Interviewer: The starting design is a 73-residue minibinder against the ubiquitin-like domain of Ubiquitin-like protein 4A-B from Oncorhynchus mykiss.

Target: MILTIKPLKGKECNVQVTEDEKVSMVKELVSERLNIPANQQRLLYKGKALADEYRLSDYSIGPEAKLNLVVRPAGE

Starting binder: SKEEIREFIVDFLKEALEGKVENPKEFLREVVEQIGKEELKEIIREFFKEAIKEYGEEAEKMYNEFIYIIERL

Predicted structure:
């Protein structure tokens, strides 16, 4: 399925994943597309922050979902 | 840019009006950390000025809820 990643600053990107993929893998794909280190990424869906160890299906994220991306320095 | 930040926030507010947002608090917190409470409140105020014309009381209640949350962050 294709997810749209909407960063606070910059252009949207799309990533292709399956629903059983971990949030950490989505962050790695976003890192490849936007050149943002995964540990600086905060992903949100419908207002909820997504934790790295959970799967997209754990958040009921499906096809054509839009995720918000906020970038923070690592360790914050 | 400021236009990009505004668009990011406005897109979320549109989803909230459509009933697609379950809990806005974490999104609002993340944006406050980036731009501060006052700028976020201003963008929300500008958006809801138009939304209240279209949706009336429902939009006004949501505006007041969001301002209440932001002030307690």

How does it sit?

Designer: Two helices lie against the target's strands and loops. On the first, Ile5 and Phe8 meet the target around its Leu8. On the second, Glu26 and Phe27 contact the target's Gly47 and Ala49 loop, while Glu30 pairs with its Arg72. All structures and outcomes here are computed predictions, untested by experiment.

Interviewer: Binder Glu26 rests on target Ala49 and hydrogen-bonds to its backbone. With Glu26 to Asp, is predicted binding tightened or loosened?

Designer: Greatly tightened, by the look of it. Asp26 keeps those contacts, touches target Lys48 and bonds backbone to backbone with Gly47. Binder loop residues Glu22 and Asn23 gain bonds to target Lys46, though binder Phe8 leaves target Lys6. The shorter side chain may let the backbones approach. This variant becomes the reference, the design to build on and compare against.

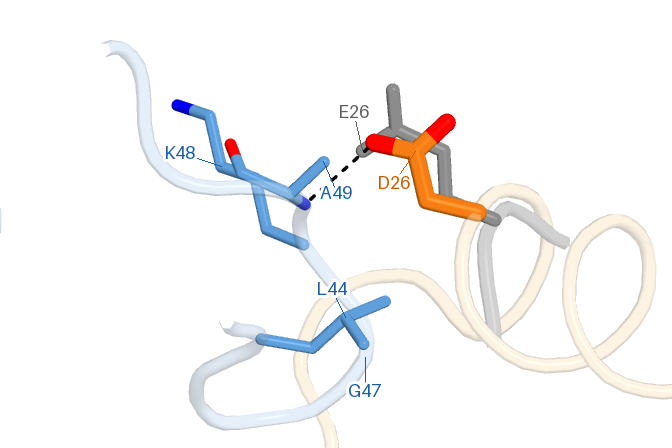
Glu26 to Asp, with the old side chain gray, the new one orange, and target Leu44, Gly47, Lys48 and Ala49 blue. Only one of the repeated predictions is pictured each time, with dashes for its possible hydrogen bonds; the description keeps to bonds found in a majority of the models.

Interviewer: Take Glu7 to Lys, Val32 to Ala, Gln34 to Val and Ile35 to Val. Only Gln34, in the second helix, has steady target contacts: Leu8, Val70 and the Val71 backbone. Does the set help or harm?

Designer: It helps predicted binding, and all four substitutions join the reference. Val34 lies against target Leu8 and Arg72. A compact nonpolar group may suit that leucine, but no substitution can be credited alone.

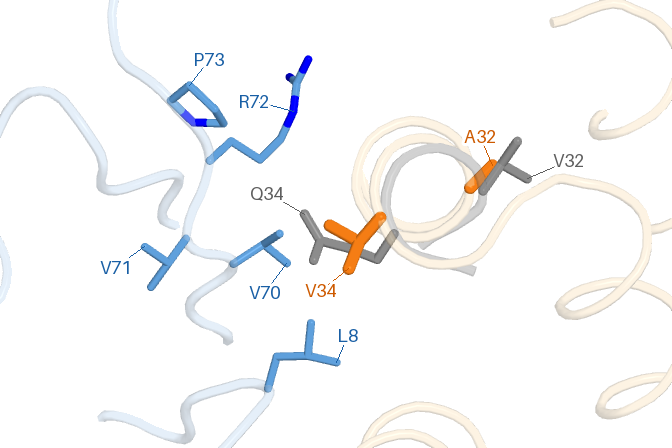
Gln34 to Val and Val32 to Ala, with target Leu8, Val70, Val71 and Arg72.

Interviewer: Next come Ile5 to Leu, Phe12 to Val, Glu22 to Asp and Asn23 to Gln. Ile5 touches target Leu8 and Lys9, Phe12 touches Gly47, and the loop pair holds Lys46. Is binding up, down or flat?

Designer: Far down in the prediction, with no reliable placement on the target. The chemistry changes modestly, so side-chain shape may matter.

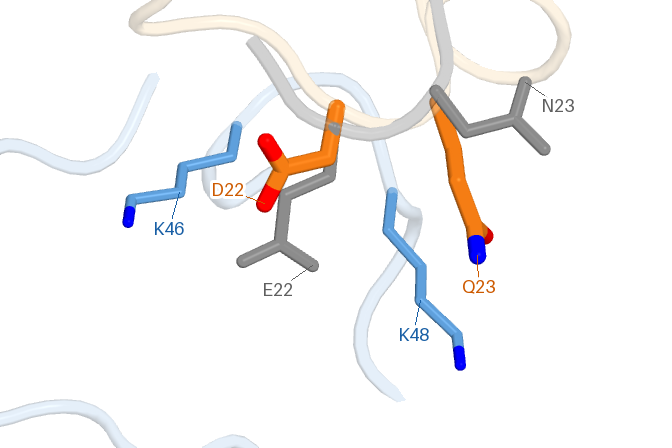
Asn23 to Gln and Glu22 to Asp, with target Lys46 and Lys48.

Interviewer: Consider Phe8 to Glu, Asp11 to Ala, Asn23 to Gln and Glu33 to Val. Phe8 covers target Pro7, Leu8, Asn68 and Val70; the others meet Lys6, Lys46 and Arg72, respectively. Is this a gain-of-binding variant?

Designer: No, it is predicted to lose heavily. Glu8 forms a salt bridge with target Lys6 but keeps only Leu8 of the old patch, and binder Glu30 loses target Leu44. Uncovering nonpolar surface probably outweighs the new contacts, though the causes are entangled.

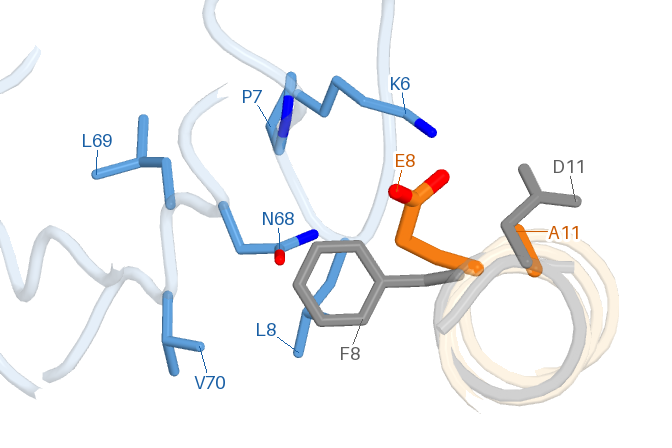
Phe8 to Glu and Asp11 to Ala, with target Lys6, Leu8 and Val70.

Interviewer: What about Ile5 to Met, Phe8 to Ala, Glu22 to Ile and Glu33 to Gln, where the originals contact the target's Leu8 patch, Lys46 and Arg72? An improvement over the reference?

Designer: No, a large predicted step backward, without a dependable pose. Losing the aromatic ring and the loop's salt bridge could both contribute.

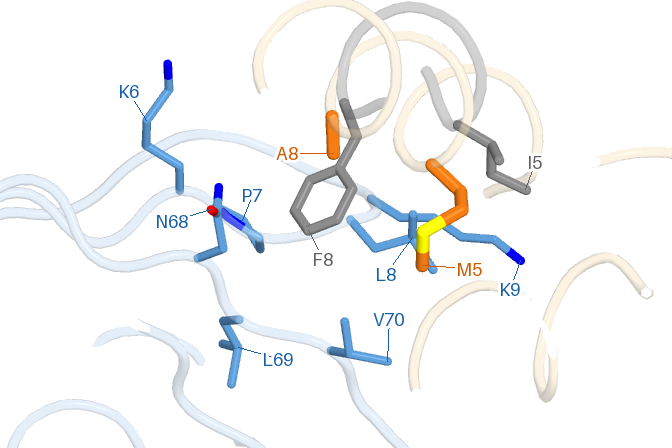
Phe8 to Ala and Ile5 to Met, overlaid on the reference pose, with target Leu8, Lys9 and Val70.

Interviewer: Categorise Glu4 to Gly, Val21 to Met, Asp26 to Glu and Glu30 to Leu. On the target, Glu4 bonds to the Gly10 backbone, Val21 grazes Lys46, Asp26 holds Gly47 through Ala49, and Glu30 spans Arg42, Leu44, Val70 and Arg72.

Designer: Strongly affinity-reducing, as modelled, and the placement is uncertain. Undoing the favorable Asp26 is one plausible contributor.

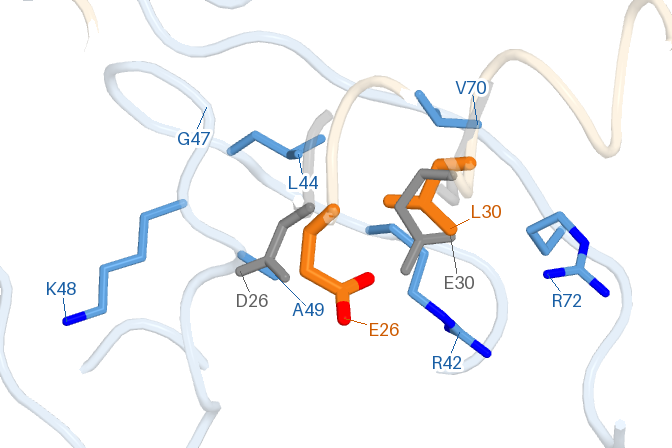
Glu30 to Leu and Asp26 to Glu, with target Arg42, Leu44, Ala49 and Arg72.

Interviewer: Binder Asn23 bonds through its backbone to target Lys46. Does Asn23 to Lys tighten or loosen binding?

Designer: It looks much looser in the prediction. Lys23 keeps that bond and adds packing and a backbone bond with target Lys48, so contacts don't explain the loss. Positive charge beside those lysines may be unfavorable.

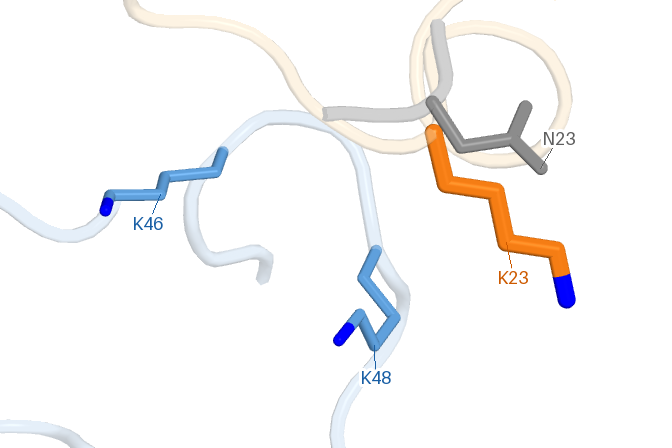
Asn23 to Lys, with target Lys46 and Lys48.

Interviewer: Glu54, in the binder's third helix, has no lasting target contact. Does Glu54 to Lys help or harm?

Designer: Neither, really, as computed. Lysine also stays clear, which probably makes the charge reversal tolerable. The reference keeps Glu54.

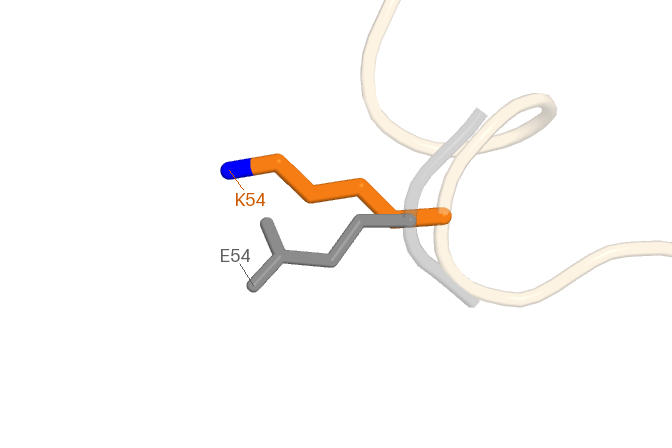
Glu54 to Lys, with no target residue close enough to draw.

Interviewer: Asp11, in the binder's first helix, only brushes target Lys6. Up, down or flat for Asp11 to Asn?

Designer: Predicted binding is sharply down. Asn11 makes no steady contact. So faint a touch hardly explains the drop, but longer-range attraction between the acid and the lysine might.

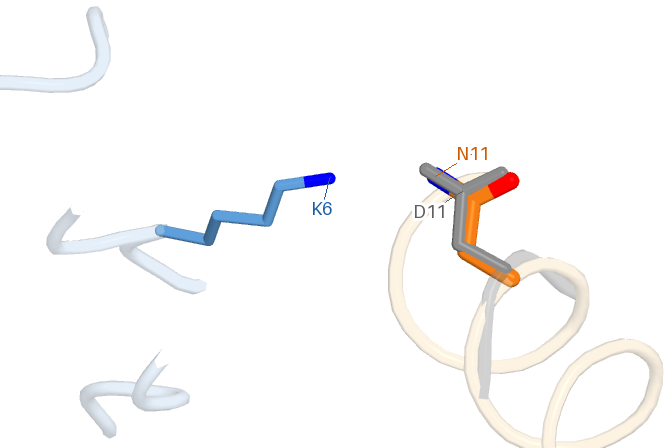
Asp11 to Asn, with target Lys6.

Interviewer: Phe66, in the binder's fourth helix, is off the interface. Does Phe66 to Tyr gain binding?

Designer: No, it is predicted to be neutral and is not kept. The added hydroxyl presumably lies too far from the target to matter.

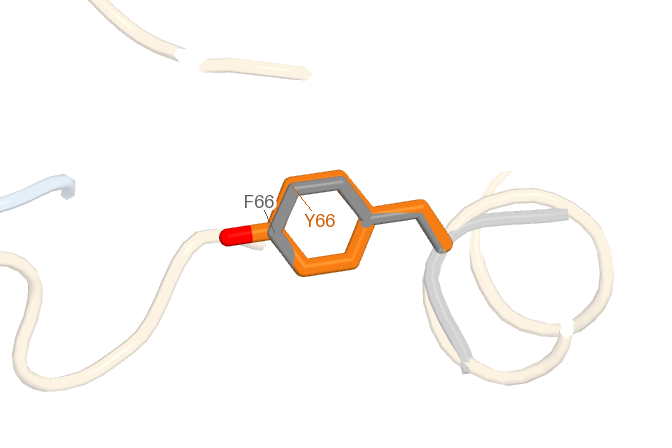
Phe66 to Tyr, with no target residue nearby.

Interviewer: Binder Glu30 lies across target Arg42, Leu44 and Val70 and forms a salt bridge with Arg72. Is Glu30 to Ala an improvement?

Designer: No, a step backward in modelled binding. Ala30 reaches only target Val70, and binder Glu33 loses target Arg72. Glutamate probably supplies both reach and a charge suited to the arginines.

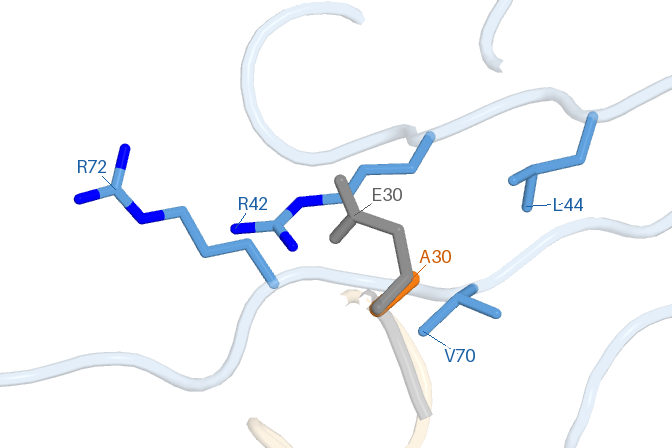
Glu30 to Ala, with target Arg42, Leu44, Val70 and Arg72.

Interviewer: Categorise Ile5 to Phe, Phe8 to Leu, Asp26 to Glu and Glu33 to Asp. The originals meet the target's Leu8 patch, Gly47 loop and Arg72.

Designer: Markedly affinity-reducing in the prediction, with no trustworthy pose. Restoring Glu26 may hurt, as may reshaping the nonpolar pair.

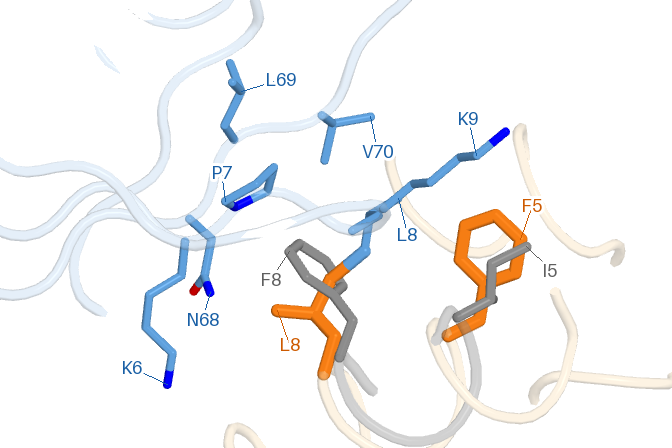
Phe8 to Leu and Ile5 to Phe, with target Leu8, Lys9 and Val70.

Interviewer: Now Phe8 to Ser, Phe12 to Asn, Phe27 to Gln and Val34 to Asp. Their present target partners include Leu8, Gly47, Asn68 and Val70. Tighter or looser?

Designer: Far looser, the prediction suggests, and no convincing arrangement emerges. Making them all polar likely removes hydrophobic burial and could disturb the binder's fold.

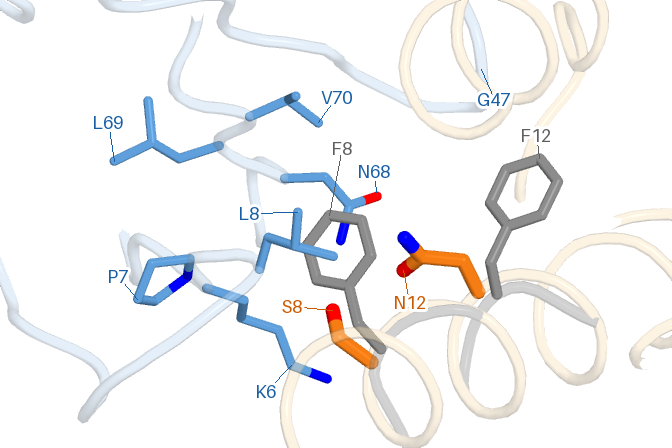
Phe8 to Ser and Phe12 to Asn, overlaid on the reference pose, with target Leu8, Gly47 and Val70.

Interviewer: Binder Glu50, in the third helix, has no steady target partner. Does Glu50 to Ile help or harm?

Designer: Neither, as modelled, probably because isoleucine finds no partner either. The reference stands.

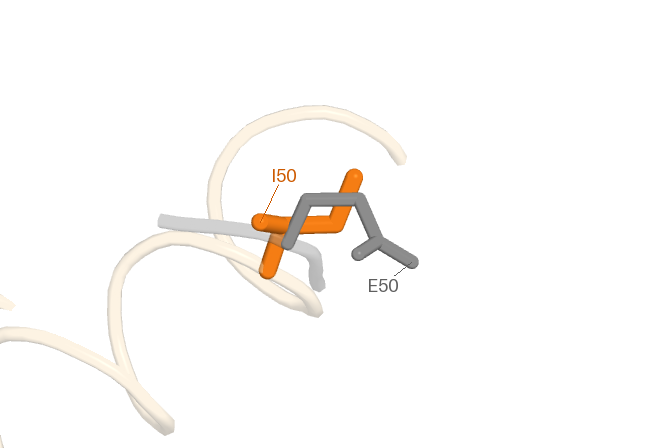
Glu50 to Ile, with no target residue in range.

Interviewer: Take Phe8 to Lys, Phe12 to Ile, Glu22 to Met and Val31 to Ala. The first three contact the target's Leu8 patch, Gly47 and Lys46, while Val31 skims its Val70. Up, down or flat?

Designer: Computed binding is far down, leaving the pose unresolved. Lysine may suit the nonpolar patch poorly, and methionine cannot form the loop's salt bridge, but neither effect is isolated.

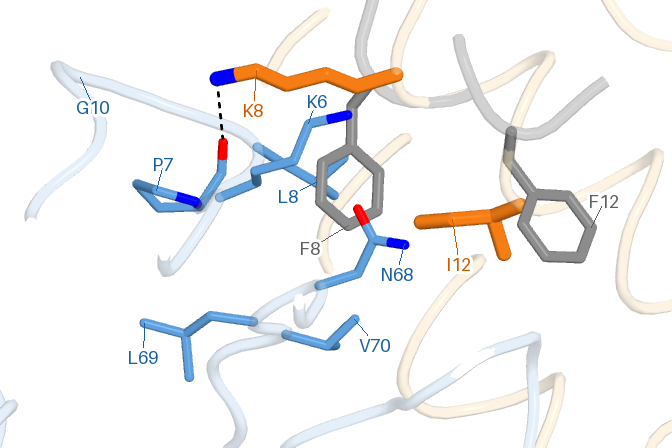
Phe8 to Lys and Phe12 to Ile, with target Lys6, Leu8 and Val70.

Interviewer: Consider Glu4 to Leu, Lys20 to Arg, Asp26 to Glu and Val34 to Ile. In order, the originals touch target Gly10, Lys46 faintly, the Gly47 loop, and Leu8 with Arg72. A gain of binding?

Designer: No, a large predicted loss, with contacts too uncertain to read. Every variant restoring Glu26 fares badly, though always alongside other substitutions.

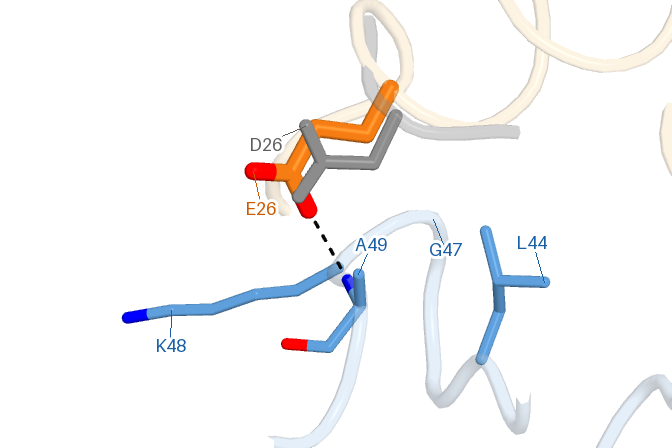
Asp26 to Glu, with target Leu44, Gly47, Lys48 and Ala49.

Interviewer: Which design comes out best overall?

Designer: The one combining Glu26 to Asp with Glu7 to Lys, Val32 to Ala, Gln34 to Val and Ile35 to Val. Its predicted binding is far better than the starting design's, and its interface is confidently modelled.

Final binder: SKEEIRKFIVDFLKEALEGKVENPKDFLREVAEVVGKEELKEIIREFFKEAIKEYGEEAEKMYNEFIYIIERL

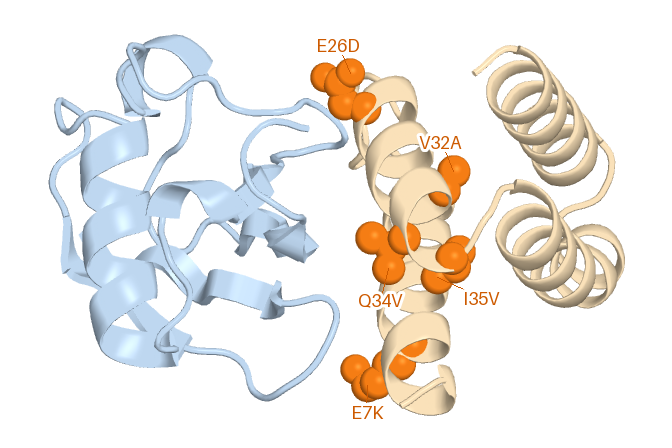
The final complex, with the target pale blue, the binder pale orange and side chains that differ from the start as orange spheres.

Interviewer: What does this target want from a binder?

Designer: The predictions favor nonpolar Ile5, Phe8 and Val34 around target Leu8, and aromatic Phe12 and Phe27 against target Gly47, although that evidence comes from grouped substitutions. Single substitutions support a short acid at binder position 26 beside the target's Gly47 loop, a long acid at 30 toward its Arg72, and an acid at 11 near its Lys6. Binder Glu22 and Asn23 hold target Lys46, while Glu4 and Glu33 reach target Gly10 and Arg72.

They disfavor lysine at binder position 23, glutamate at 26, removing the acid at 11 or 30, and combinations that strip the interface of its aromatic rings. The distant substitutions at 50, 54 and 66 make little predicted difference.